# Substitutions in a nanobody against a DUF982 domain-containing protein

The target was a bacterial DUF982 domain-containing protein, and the binder was a nanobody (VHH).

Target sequence: MPPKYPNIPVQLTGHDSNAFMILGLCQRAAKDAGLSQQEIDAFYQEATSGDHDHLIQTAIRWFSCE

Starting nanobody, numbered sequentially from its first residue: QVQLQESGGGLVQPGGSLRLSCAASGSISSIAEIGWYRQTPGNQRELVATITSKGLTDYADSLKGRFTISRENAENTVYLQMNSLKPEDTAIYYCKYDSFDRDYDEYEYWGQGTQVTVSS

The two are predicted to dock like this:
């Protein structure tokens, strides 16, 4: 399945266990790409609605992650 | 504009337990992460545990199972429960508040530190 925003790259650094940093990287990439604050907030709410694995999968579902 | 008040350190025998508290006050962000780090003389601060505002936790691998981080639902107070303490856990334990601003630039605040001493 392609991500919701395949044109927004997010470079995961290999700190997959650092949920806080993953959230920050994704939200920054979304803001830099011009997504509305409403969309950025929607990402945050979805990403934080479950465990760490859910957060990772949400990031991959929304953005083009490396 | 964030203040961190640490408490709960002290002297304990090996195998004992301590609970550290970190109370954050001021302009607290809803996306903040609060955590505990520790430092021995001559070494860099090392991660112990972190918790996000939504309750996601992270631990140093070697401490998982002995240390538990938690937070009060309605407060910005974070606890570190330390069980089965060993002499190598002796260190200054620091609370760290970490967040992102409107441009998603990271900023942080540190507490003053609390001494934990584990000796036979």
């Amino acid at each position: 399945m392609p991500p919701k925003y395949p044109n927004i790259p997010v470079q995961l650094t290999g700190h997959d266990s650092n949920a806080f940093m993953i959230l920050g990287l994704c939200q920054r990439a979304a803001k830099d790409a011009g997504l509305s604050q409403q969309e950025i907030d929607a990402f945050y709410q979805e990403a934080t609605s479950g465990d760490h694995d859910h957060l990772i999968q949400t990031a991959i579902r929304w953005f083009s992650c490396e | 504009q964030v203040q961190l008040q640490e408490s709960g350190g002290g002297l304990v025998q090996p195998g004992g337990s301590l609970r550290l508290s970190c109370a954050a006050s001021g302009s607290i962000s809803s996306i903040a992460e609060i955590g505990w780090y520790r430092q021995t003389p001559g070494n860099q601060r090392e991660l112990v545990a972190t918790i996000t505002s939504k309750g996601l936790t992270d631990y140093a691998d070697s401490l998982k199972g002995r240390f538990t981080i938690s937070r009060e639902n309605a407060e910005n107070t974070v606890y570190l429960q330390m069980n089965s303490l060993k002499p190598e856990d002796t260190a200054i334990y620091y609370c760290k508040y970490d967040s992102f601003d409107r441009d998603y630039d990271e900023y942080e605040y540190w507490g003053q530190g609390t001494q934990v001493t584990v000796s036979s």

The structures were computer models, and each statement about binding rests on a score calculated from such a model, not on a laboratory measurement.

## D58N/D98W

The D58N/D98W mutant of the starting nanobody, the first running best, was predicted to bind the target less tightly. In the parent, Asp58 in CDR2 had no steady contact with the target, while Asp98 in CDR3 lay against the target's Phe20. The substitutions removed one negative charge and replaced another with a large aromatic ring. The model did not place this mutant reliably, so its contacts cannot explain the result, and the two changes cannot be separated. The starting nanobody remained the running best.

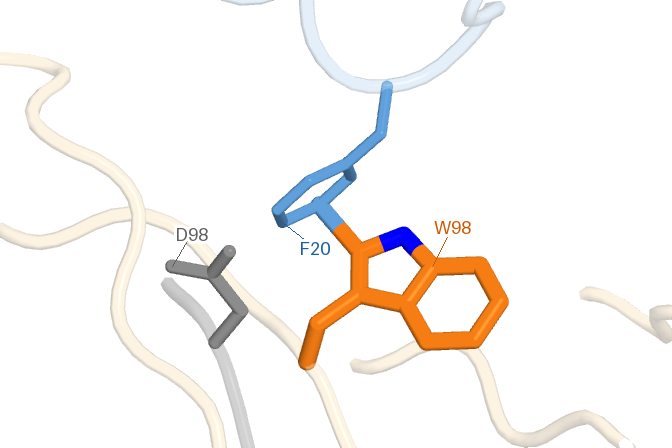
Close-up of D98W near target Phe20, with the old side chain in gray, the new one in orange and the target residue in blue. In every panel, a dashed line is a polar contact in that particular model; the text follows the consensus of the predictions, so the two can differ.

## D103S

Next to the running best, the D103S mutant was predicted to bind the target worse. Asp103, in CDR3, had only marginal contact with the target's Arg28 and Lys31. Serine is smaller and carries no charge, so the loss probably reflects a weaker attraction to these two basic residues. That remains tentative, because the mutant's pose was itself uncertain. Asp103 was retained.

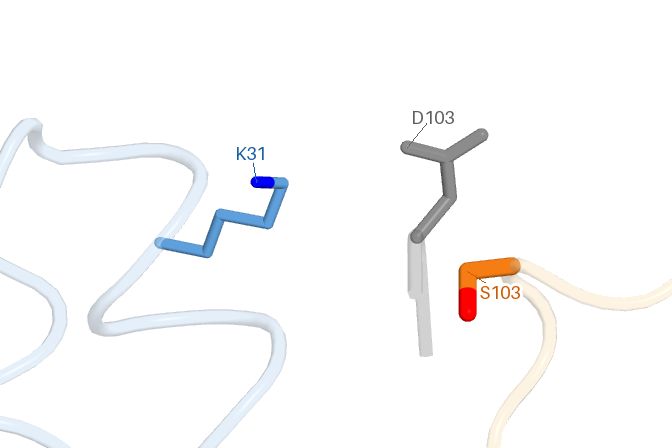
Close-up of D103S near target Lys31, with the mutant laid onto the earlier design's pose.

## D58E/D98E

The binder with D58E/D98E was predicted to be a hit comparable to the running best. Both substitutions lengthened an acidic side chain without changing its charge. In CDR2, Glu58 now rested on the target's Asn18, where Asp58 had made no steady contact. In CDR3, Glu98 stayed against Phe20, as Asp98 had. Elsewhere, Asp103 gained packing on Lys31 and Tyr104 on Ile40, but Ser53 lost its hydrogen bond to Tyr44 and Glu106 its contact with Phe20. These gains and losses may have offset one another. The pair was not carried forward.

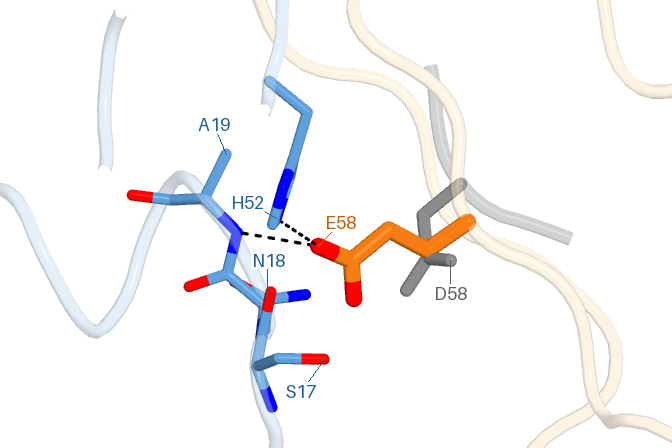
Close-up of D58E, with target residues Ser17, Asn18, Ala19 and His52.

## T52I

The T52I mutant was predicted to bind the target far more tightly than the running best. Thr52, in CDR2, had made no steady contact with the target. Ile52 packed on Ala19, Phe20 and Leu23, a cluster of nonpolar target residues. The model also lost the hydrogen bond from Ser53 to Tyr44 and the packing of Lys54 on Tyr44 and Thr48. The large gain despite those losses suggests that a greasy side chain suited this patch much better than the smaller, more polar threonine. As the only substitution in the mutant, T52I could be credited with the improvement, and it was carried forward.

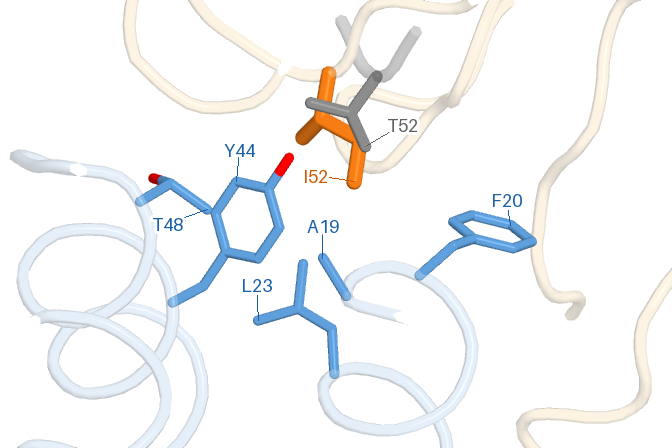
Close-up of T52I, with target residues Ala19, Phe20, Leu23, Tyr44 and Thr48.

## D103I

Next to the new running best, which carried Ile52, the D103I mutant was predicted to bind worse. In this parent, Asp103 formed a salt bridge with the target's Lys31. Ile103 could not do so and had no steady contact with the target. Ile31 gained packing on Gln27, but Tyr104 lost its packing on that residue, and the salt bridge between the binder's Asp105 and the target's Arg28 also disappeared. The likeliest reason for the decline is the loss of negative charge beside a basic part of the target. Asp103 was kept.

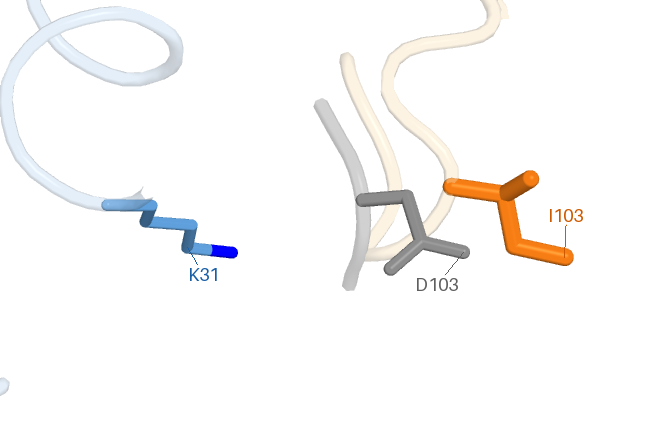
Close-up of D103I, with target residue Lys31.

## F100K

The binder with F100K was predicted to be a weaker hit than the running best. Phe100, in CDR3, packed on the target's Phe20 and Gly24. Lys100 touched the same two residues, and Ile31 gained a contact with Phe20. The decline therefore did not come from a lost contact partner. A plausible reading is that a charged, non-aromatic chain was a poorer match for Phe20 than an aromatic ring. Phe100 stayed in place.

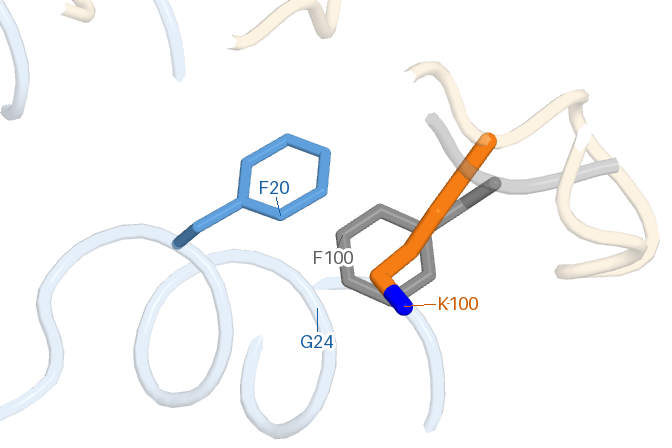
Close-up of F100K, with target residues Phe20 and Gly24.

## S30T/S53P

The S30T/S53P mutant was predicted to bind the target far less tightly than the running best. In CDR1, the backbone of Ser30 had hydrogen-bonded to Tyr44, whereas Thr30 made only slight contact there. In CDR2, the side chain of Ser53 had hydrogen-bonded to the backbone of Thr48. Proline has no side-chain group able to form that bond, and Pro53 made no steady contact. Ile52 also lost its packing on Ala19 and Leu23. New contacts from Glu33 to Asn18 and from Lys54 to Thr48 did not make up the difference. The lost hydrogen bonds may have contributed, but the two substitutions were not tested apart. Neither was adopted.

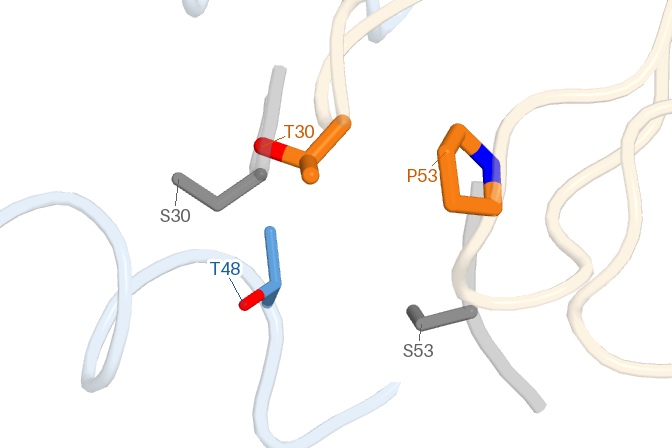
Close-up of S30T/S53P, with target residue Thr48.

## Y104N

Next to the running best, the Y104N mutant was predicted to bind the target worse. Tyr104, in CDR3, packed on Gln27, Arg28 and Lys31, and its backbone hydrogen-bonded to Arg28. Asn104 kept the backbone bond and the packing on Arg28, and its side chain formed a hydrogen bond to Gln27, but the contact with Lys31 was gone. Ile31 gained packing on Gln27. The smaller side chain probably could not replace the broad surface of the tyrosine ring. Tyr104 was retained.

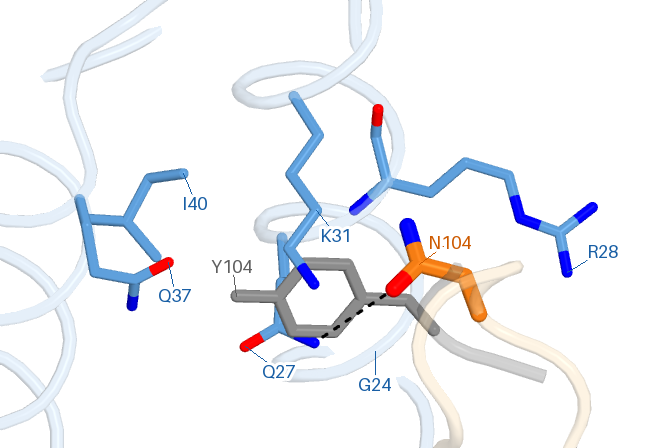
Close-up of Y104N, with target residues Gly24, Gln27, Arg28, Lys31, Gln37 and Ile40.

## Y104S

The binder with Y104S was predicted to be a far weaker hit than the running best. Ser104 lost all of tyrosine's steady contacts, including the backbone hydrogen bond to Arg28. Gains appeared elsewhere: Ser30 hydrogen-bonded to Asp41, Ile31 packed on Gln27, and Leu56 packed on Ala19. They evidently did not compensate in the model. As with asparagine, the likely problem was the loss of a large aromatic side chain, here replaced by a very small one. Tyr104 remained.

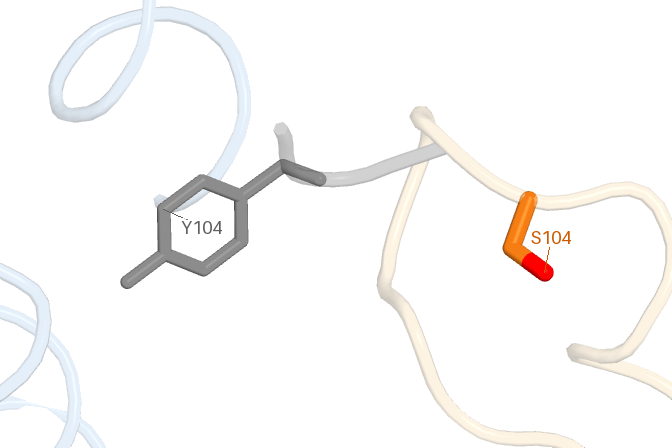
Close-up of Y104S, with the old binder laid onto the new pose and no target residue close enough to be drawn.

## E33A/Y104F/E106V

The E33A/Y104F/E106V mutant was predicted to bind the target less tightly than the running best. Ala33 in CDR1 and Val106 in CDR3 both still rested on Phe20, as the two glutamates had. Phe104 kept the packing on Gln27, Arg28 and Lys31, but the backbone hydrogen bond to Arg28 was no longer present. That missing bond is one possible reason for the decline. Because three positions changed together, the result does not show which substitution was harmful. None was carried forward.

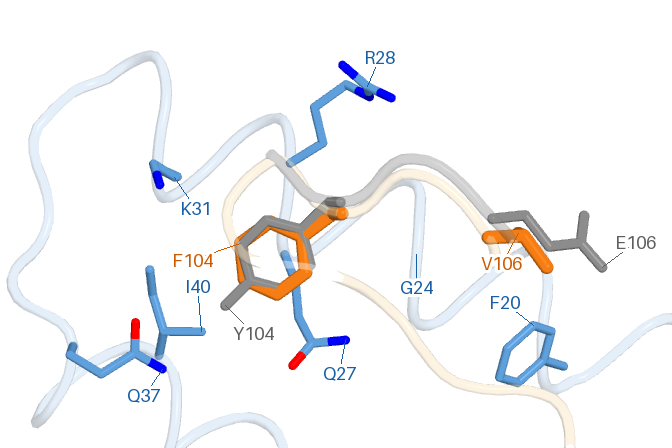
Close-up of Y104F/E106V, with target residues Phe20, Gly24, Gln27, Arg28, Lys31, Gln37 and Ile40.

## I31Y/G55K/S99A

Next to the running best, the I31Y/G55K/S99A mutant was predicted to bind the target better. In CDR1, Ile31 had packed on Tyr44. Tyr31 kept that packing, added a side-chain hydrogen bond to Asp41, and formed a backbone hydrogen bond to Tyr44. In CDR2, Lys55 packed on Gly50, where Gly55 had made only marginal contact with Gly50, Asp51 and His52. Ala99, in CDR3, touched Phe20 as lightly as Ser99 had. The new polar contacts at position 31 offer a reasonable explanation, but the substitutions were not separated. All three were carried forward.

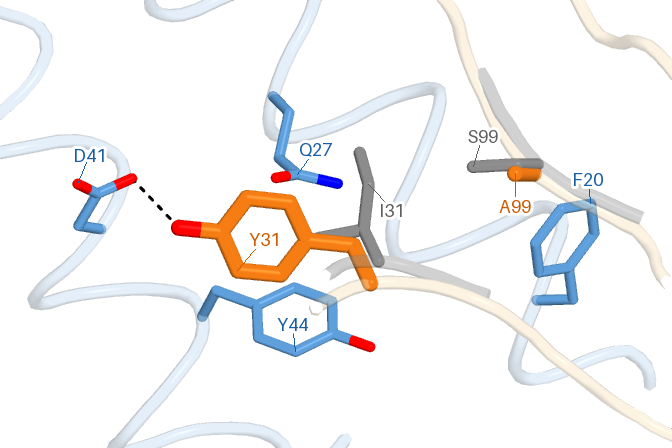
Close-up of I31Y/S99A, with target residues Phe20, Gln27, Asp41 and Tyr44.

## L56N

The binder with L56N was predicted to be a hit comparable to the running best. Leu56, in CDR2, packed on Thr48, Asp51 and His52. Asn56 made only slight contacts, spread over Ala19, Gly50, Asp51, His52 and Leu55. Meanwhile, Tyr31 gained packing on Asp41, and Ile52 and Ser53 both gained packing on Thr48. These additions may have balanced the weaker contacts of the smaller, polar side chain. Leu56 was kept.

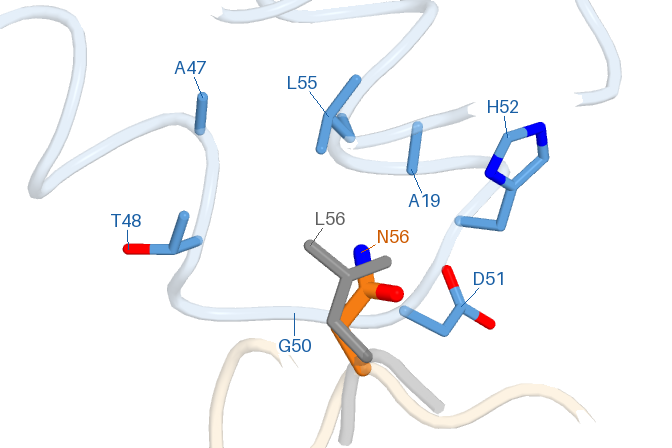
Close-up of L56N, with target residues Ala19, Ala47, Thr48, Gly50, Asp51, His52 and Leu55.

## Y31L/E33D

The Y31L/E33D mutant was predicted to bind the target far less tightly than the running best. Leu31 packed on Gln27 and Tyr44 but lost both hydrogen bonds made by Tyr31, the side-chain bond to Asp41 and the backbone bond to Tyr44. Asp33 still rested on Phe20. Lys55 gained a hydrogen bond to the backbone of Ser49, while Ser53 lost its bond to the backbone of Thr48 and Leu56 its packing on His52. A nonpolar leucine beside the acidic Asp41 probably contributed, although E33D may also have mattered. Both original residues were retained.

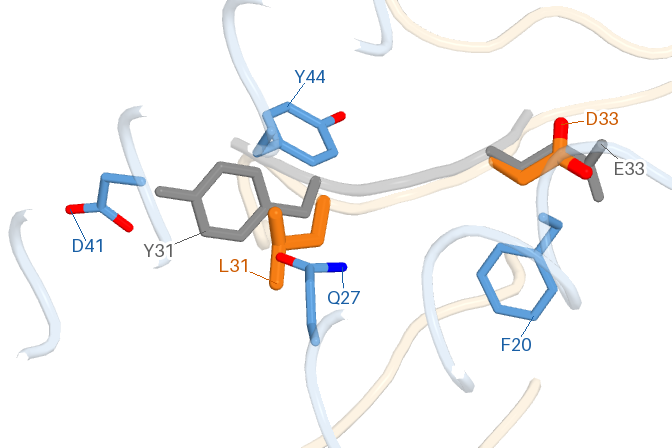
Close-up of Y31L/E33D, with target residues Phe20, Gln27, Asp41 and Tyr44.

## Y31R/D98E

Next to the running best, the Y31R/D98E mutant was predicted to bind the target better. Arg31 packed on Asp41 and Tyr44 and formed a salt bridge with Asp41, replacing the hydrogen bonds of Tyr31. Glu98 rested on Phe20, as Asp98 had. Phe100 also gained packing on Leu23, and Tyr104 on Ile40. The pairing of opposite charges at Asp41 is a plausible source of the gain, though D98E was never tested alone. Both substitutions were carried forward.

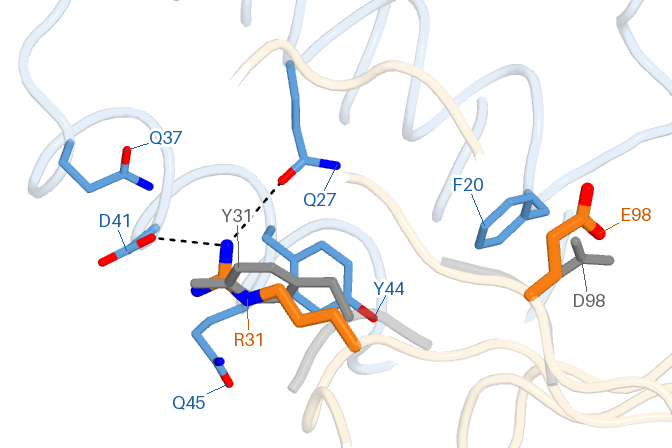
Close-up of Y31R/D98E, with target residues Phe20, Gln27, Gln37, Asp41, Tyr44 and Gln45.

## E33F

The binder with E33F was predicted to be a weaker hit than the running best. Glu33 had packed on Phe20 alone, whereas Phe33 packed on Ala19, Phe20 and Leu23. Those were the three residues that Ile52 had covered, and Ile52 lost its contact with all of them. The bulky ring therefore seems to have displaced a useful neighbor instead of adding to it. New hydrogen bonds from the backbone of Arg31 to Tyr44, and from Asp58 to His52 and the backbone of Ala19, did not rescue the prediction. Glu33 stayed.

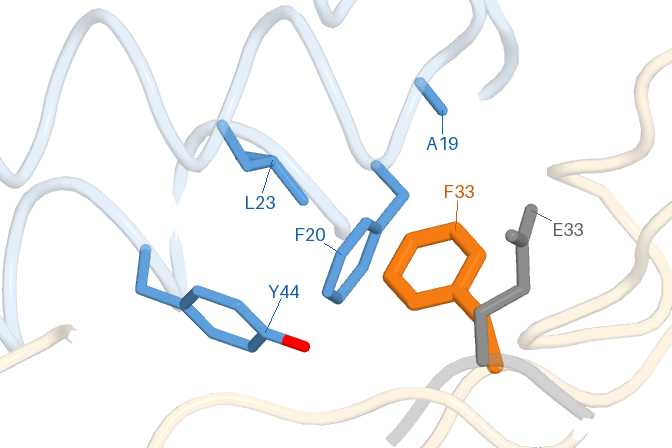
Close-up of E33F, with target residues Ala19, Phe20, Leu23 and Tyr44.

## K55Q

The K55Q mutant was predicted to bind the target about as tightly as the running best. Lys55 packed on Gly50. Gln55 preserved that contact and added a side-chain hydrogen bond to the backbone of Ser49. The extra bond brought no clear predicted benefit, and losing the positive charge had no clear cost, which suggests that this position was tolerant. Lys55 was kept.

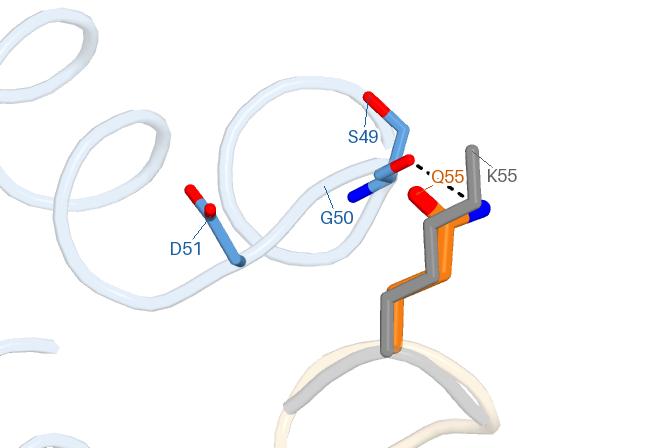
Close-up of K55Q, with target residues Ser49, Gly50 and Asp51.

## E33Y/K55N/L56V

Next to the running best, the E33Y/K55N/L56V mutant was predicted to bind the target far worse. Tyr33 packed on Ala19 and Phe20, and Asn55 still packed on Gly50. Val56, however, had only marginal contacts where Leu56 had packed on Ala19, Thr48, Asp51 and His52. Packing was also lost between Arg31 and Asp41, Ile52 and Phe20, and Phe100 and Leu23. Asp58 gained a hydrogen bond to His52. The smaller valine and the bulky Tyr33 may both have contributed, but the combination does not divide the blame. None of the three was adopted.

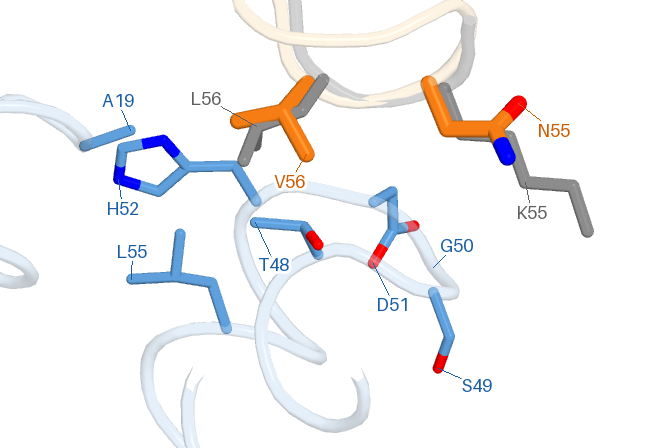
Close-up of K55N/L56V, with target residues Ala19, Thr48, Ser49, Gly50, Asp51, His52 and Leu55.

## R31Y/I52L

The binder with R31Y/I52L was predicted to be a far weaker hit than the running best. Tyr31 packed on Tyr44 and hydrogen-bonded to Asp41, but the salt bridge of Arg31 was lost. Leu52 packed on the same Ala19, Phe20 and Leu23 as Ile52. Leu56 lost its contact with Ala19 and Phe100 its contact with Leu23, while Lys55 gained packing on Asp51. Losing the charge pair probably hurt, but these contacts do not fully account for so large a drop. Arg31 and Ile52 were retained.

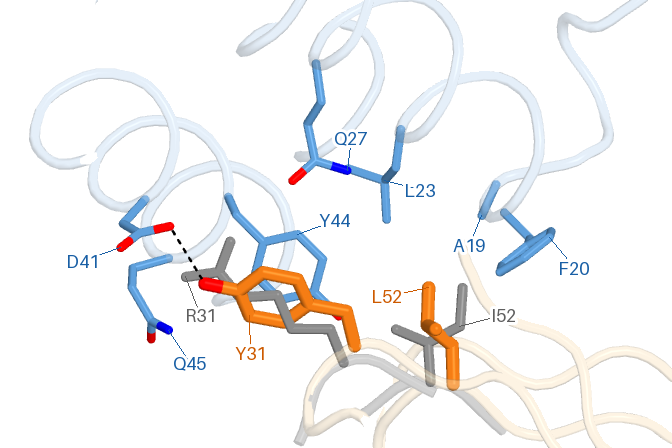
Close-up of R31Y/I52L, with target residues Ala19, Phe20, Leu23, Gln27, Asp41, Tyr44 and Gln45.

## R31E/L56Q/D105E

The R31E/L56Q/D105E mutant was predicted to bind the target less tightly than the running best. Glu31 still packed on Tyr44 and gained a hydrogen bond to Gln27, but it placed a negative charge close to the target's Asp41. Gln56 packed on Leu55 and hydrogen-bonded to the backbone of Gly50 and Asp51, in place of leucine's broader packing. Glu105 preserved the salt bridge with Arg28. Elsewhere, Phe100 lost Leu23, and both the backbone hydrogen bond from Arg102 and the salt bridge from Asp103 to Lys31 disappeared. Repulsion at Asp41 is a likely factor, but the three changes were not separated. The running best stood.

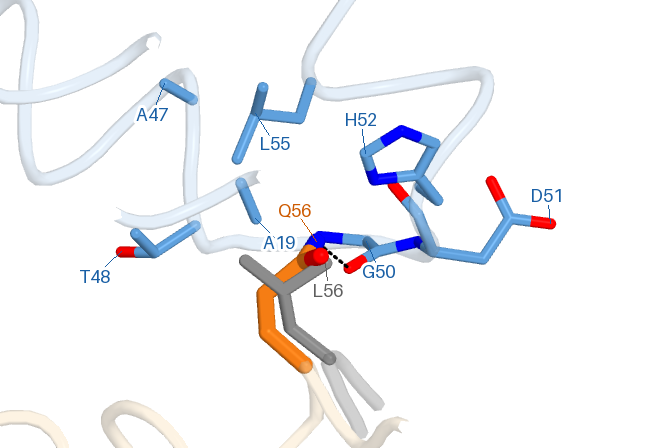
Close-up of L56Q, with target residues Ala19, Ala47, Thr48, Gly50, Asp51, His52 and Leu55.

## The final design

The best design overall was the Y31R/D98E mutant, which differed from the starting nanobody by I31R, T52I, G55K, D98E and S99A. It was predicted to bind far better than the start.

Final nanobody: QVQLQESGGGLVQPGGSLRLSCAASGSISSRAEIGWYRQTPGNQRELVATIISKKLTDYADSLKGRFTISRENAENTVYLQMNSLKPEDTAIYYCKYEAFDRDYDEYEYWGQGTQVTVSS

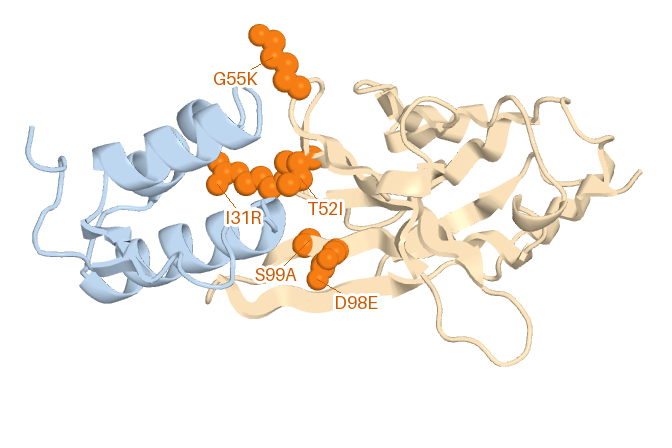
The whole final complex, with the target in pale blue, the binder in pale orange and the side chains that differ from the start as orange spheres.

## What this target wants from a binder

The predictions favored a nonpolar side chain at position 52, against the target's Ala19, Phe20 and Leu23. T52I gave the clearest gain; leucine appeared only in a losing pair, so its own effect is unknown. Nearby, position 33 favored glutamate over phenylalanine, which displaced Ile52. Alanine, aspartate and tyrosine there were tested only in losing combinations.

Position 100 favored an aromatic residue against Phe20, and lysine was a poor substitute. Position 104 favored tyrosine across Gln27, Arg28 and Lys31: asparagine was worse and serine much worse, while phenylalanine remained unresolved. At position 103, aspartate suited the basic surface near Lys31 better than serine or isoleucine did. Asp105 paired with Arg28, and glutamate kept that pairing, but only within a losing combination.

Position 31 appeared to favor arginine, which can pair with Asp41. Tyrosine was also part of an improvement, whereas leucine and glutamate occurred in losing mutants; each of these changes had companions, so the ranking is provisional. Ser53 offered a hydrogen bond to the backbone of Thr48, and proline is best avoided there, although it too was tested in a pair.

Other positions seemed more forgiving. Lysine and glutamine performed alike at position 55, as did leucine and asparagine at position 56 in an earlier parent. Position 98 accepted aspartate or glutamate, while tryptophan appeared only in a losing pair. Overall, the predictions favored a compact nonpolar contact at Ala19, Phe20 and Leu23, an aromatic ring and acidic groups facing Arg28 and Lys31, and a positive charge facing Asp41. They counseled against bulk that displaces Ile52, small replacements for Tyr104, and loss of the negative charge at position 103.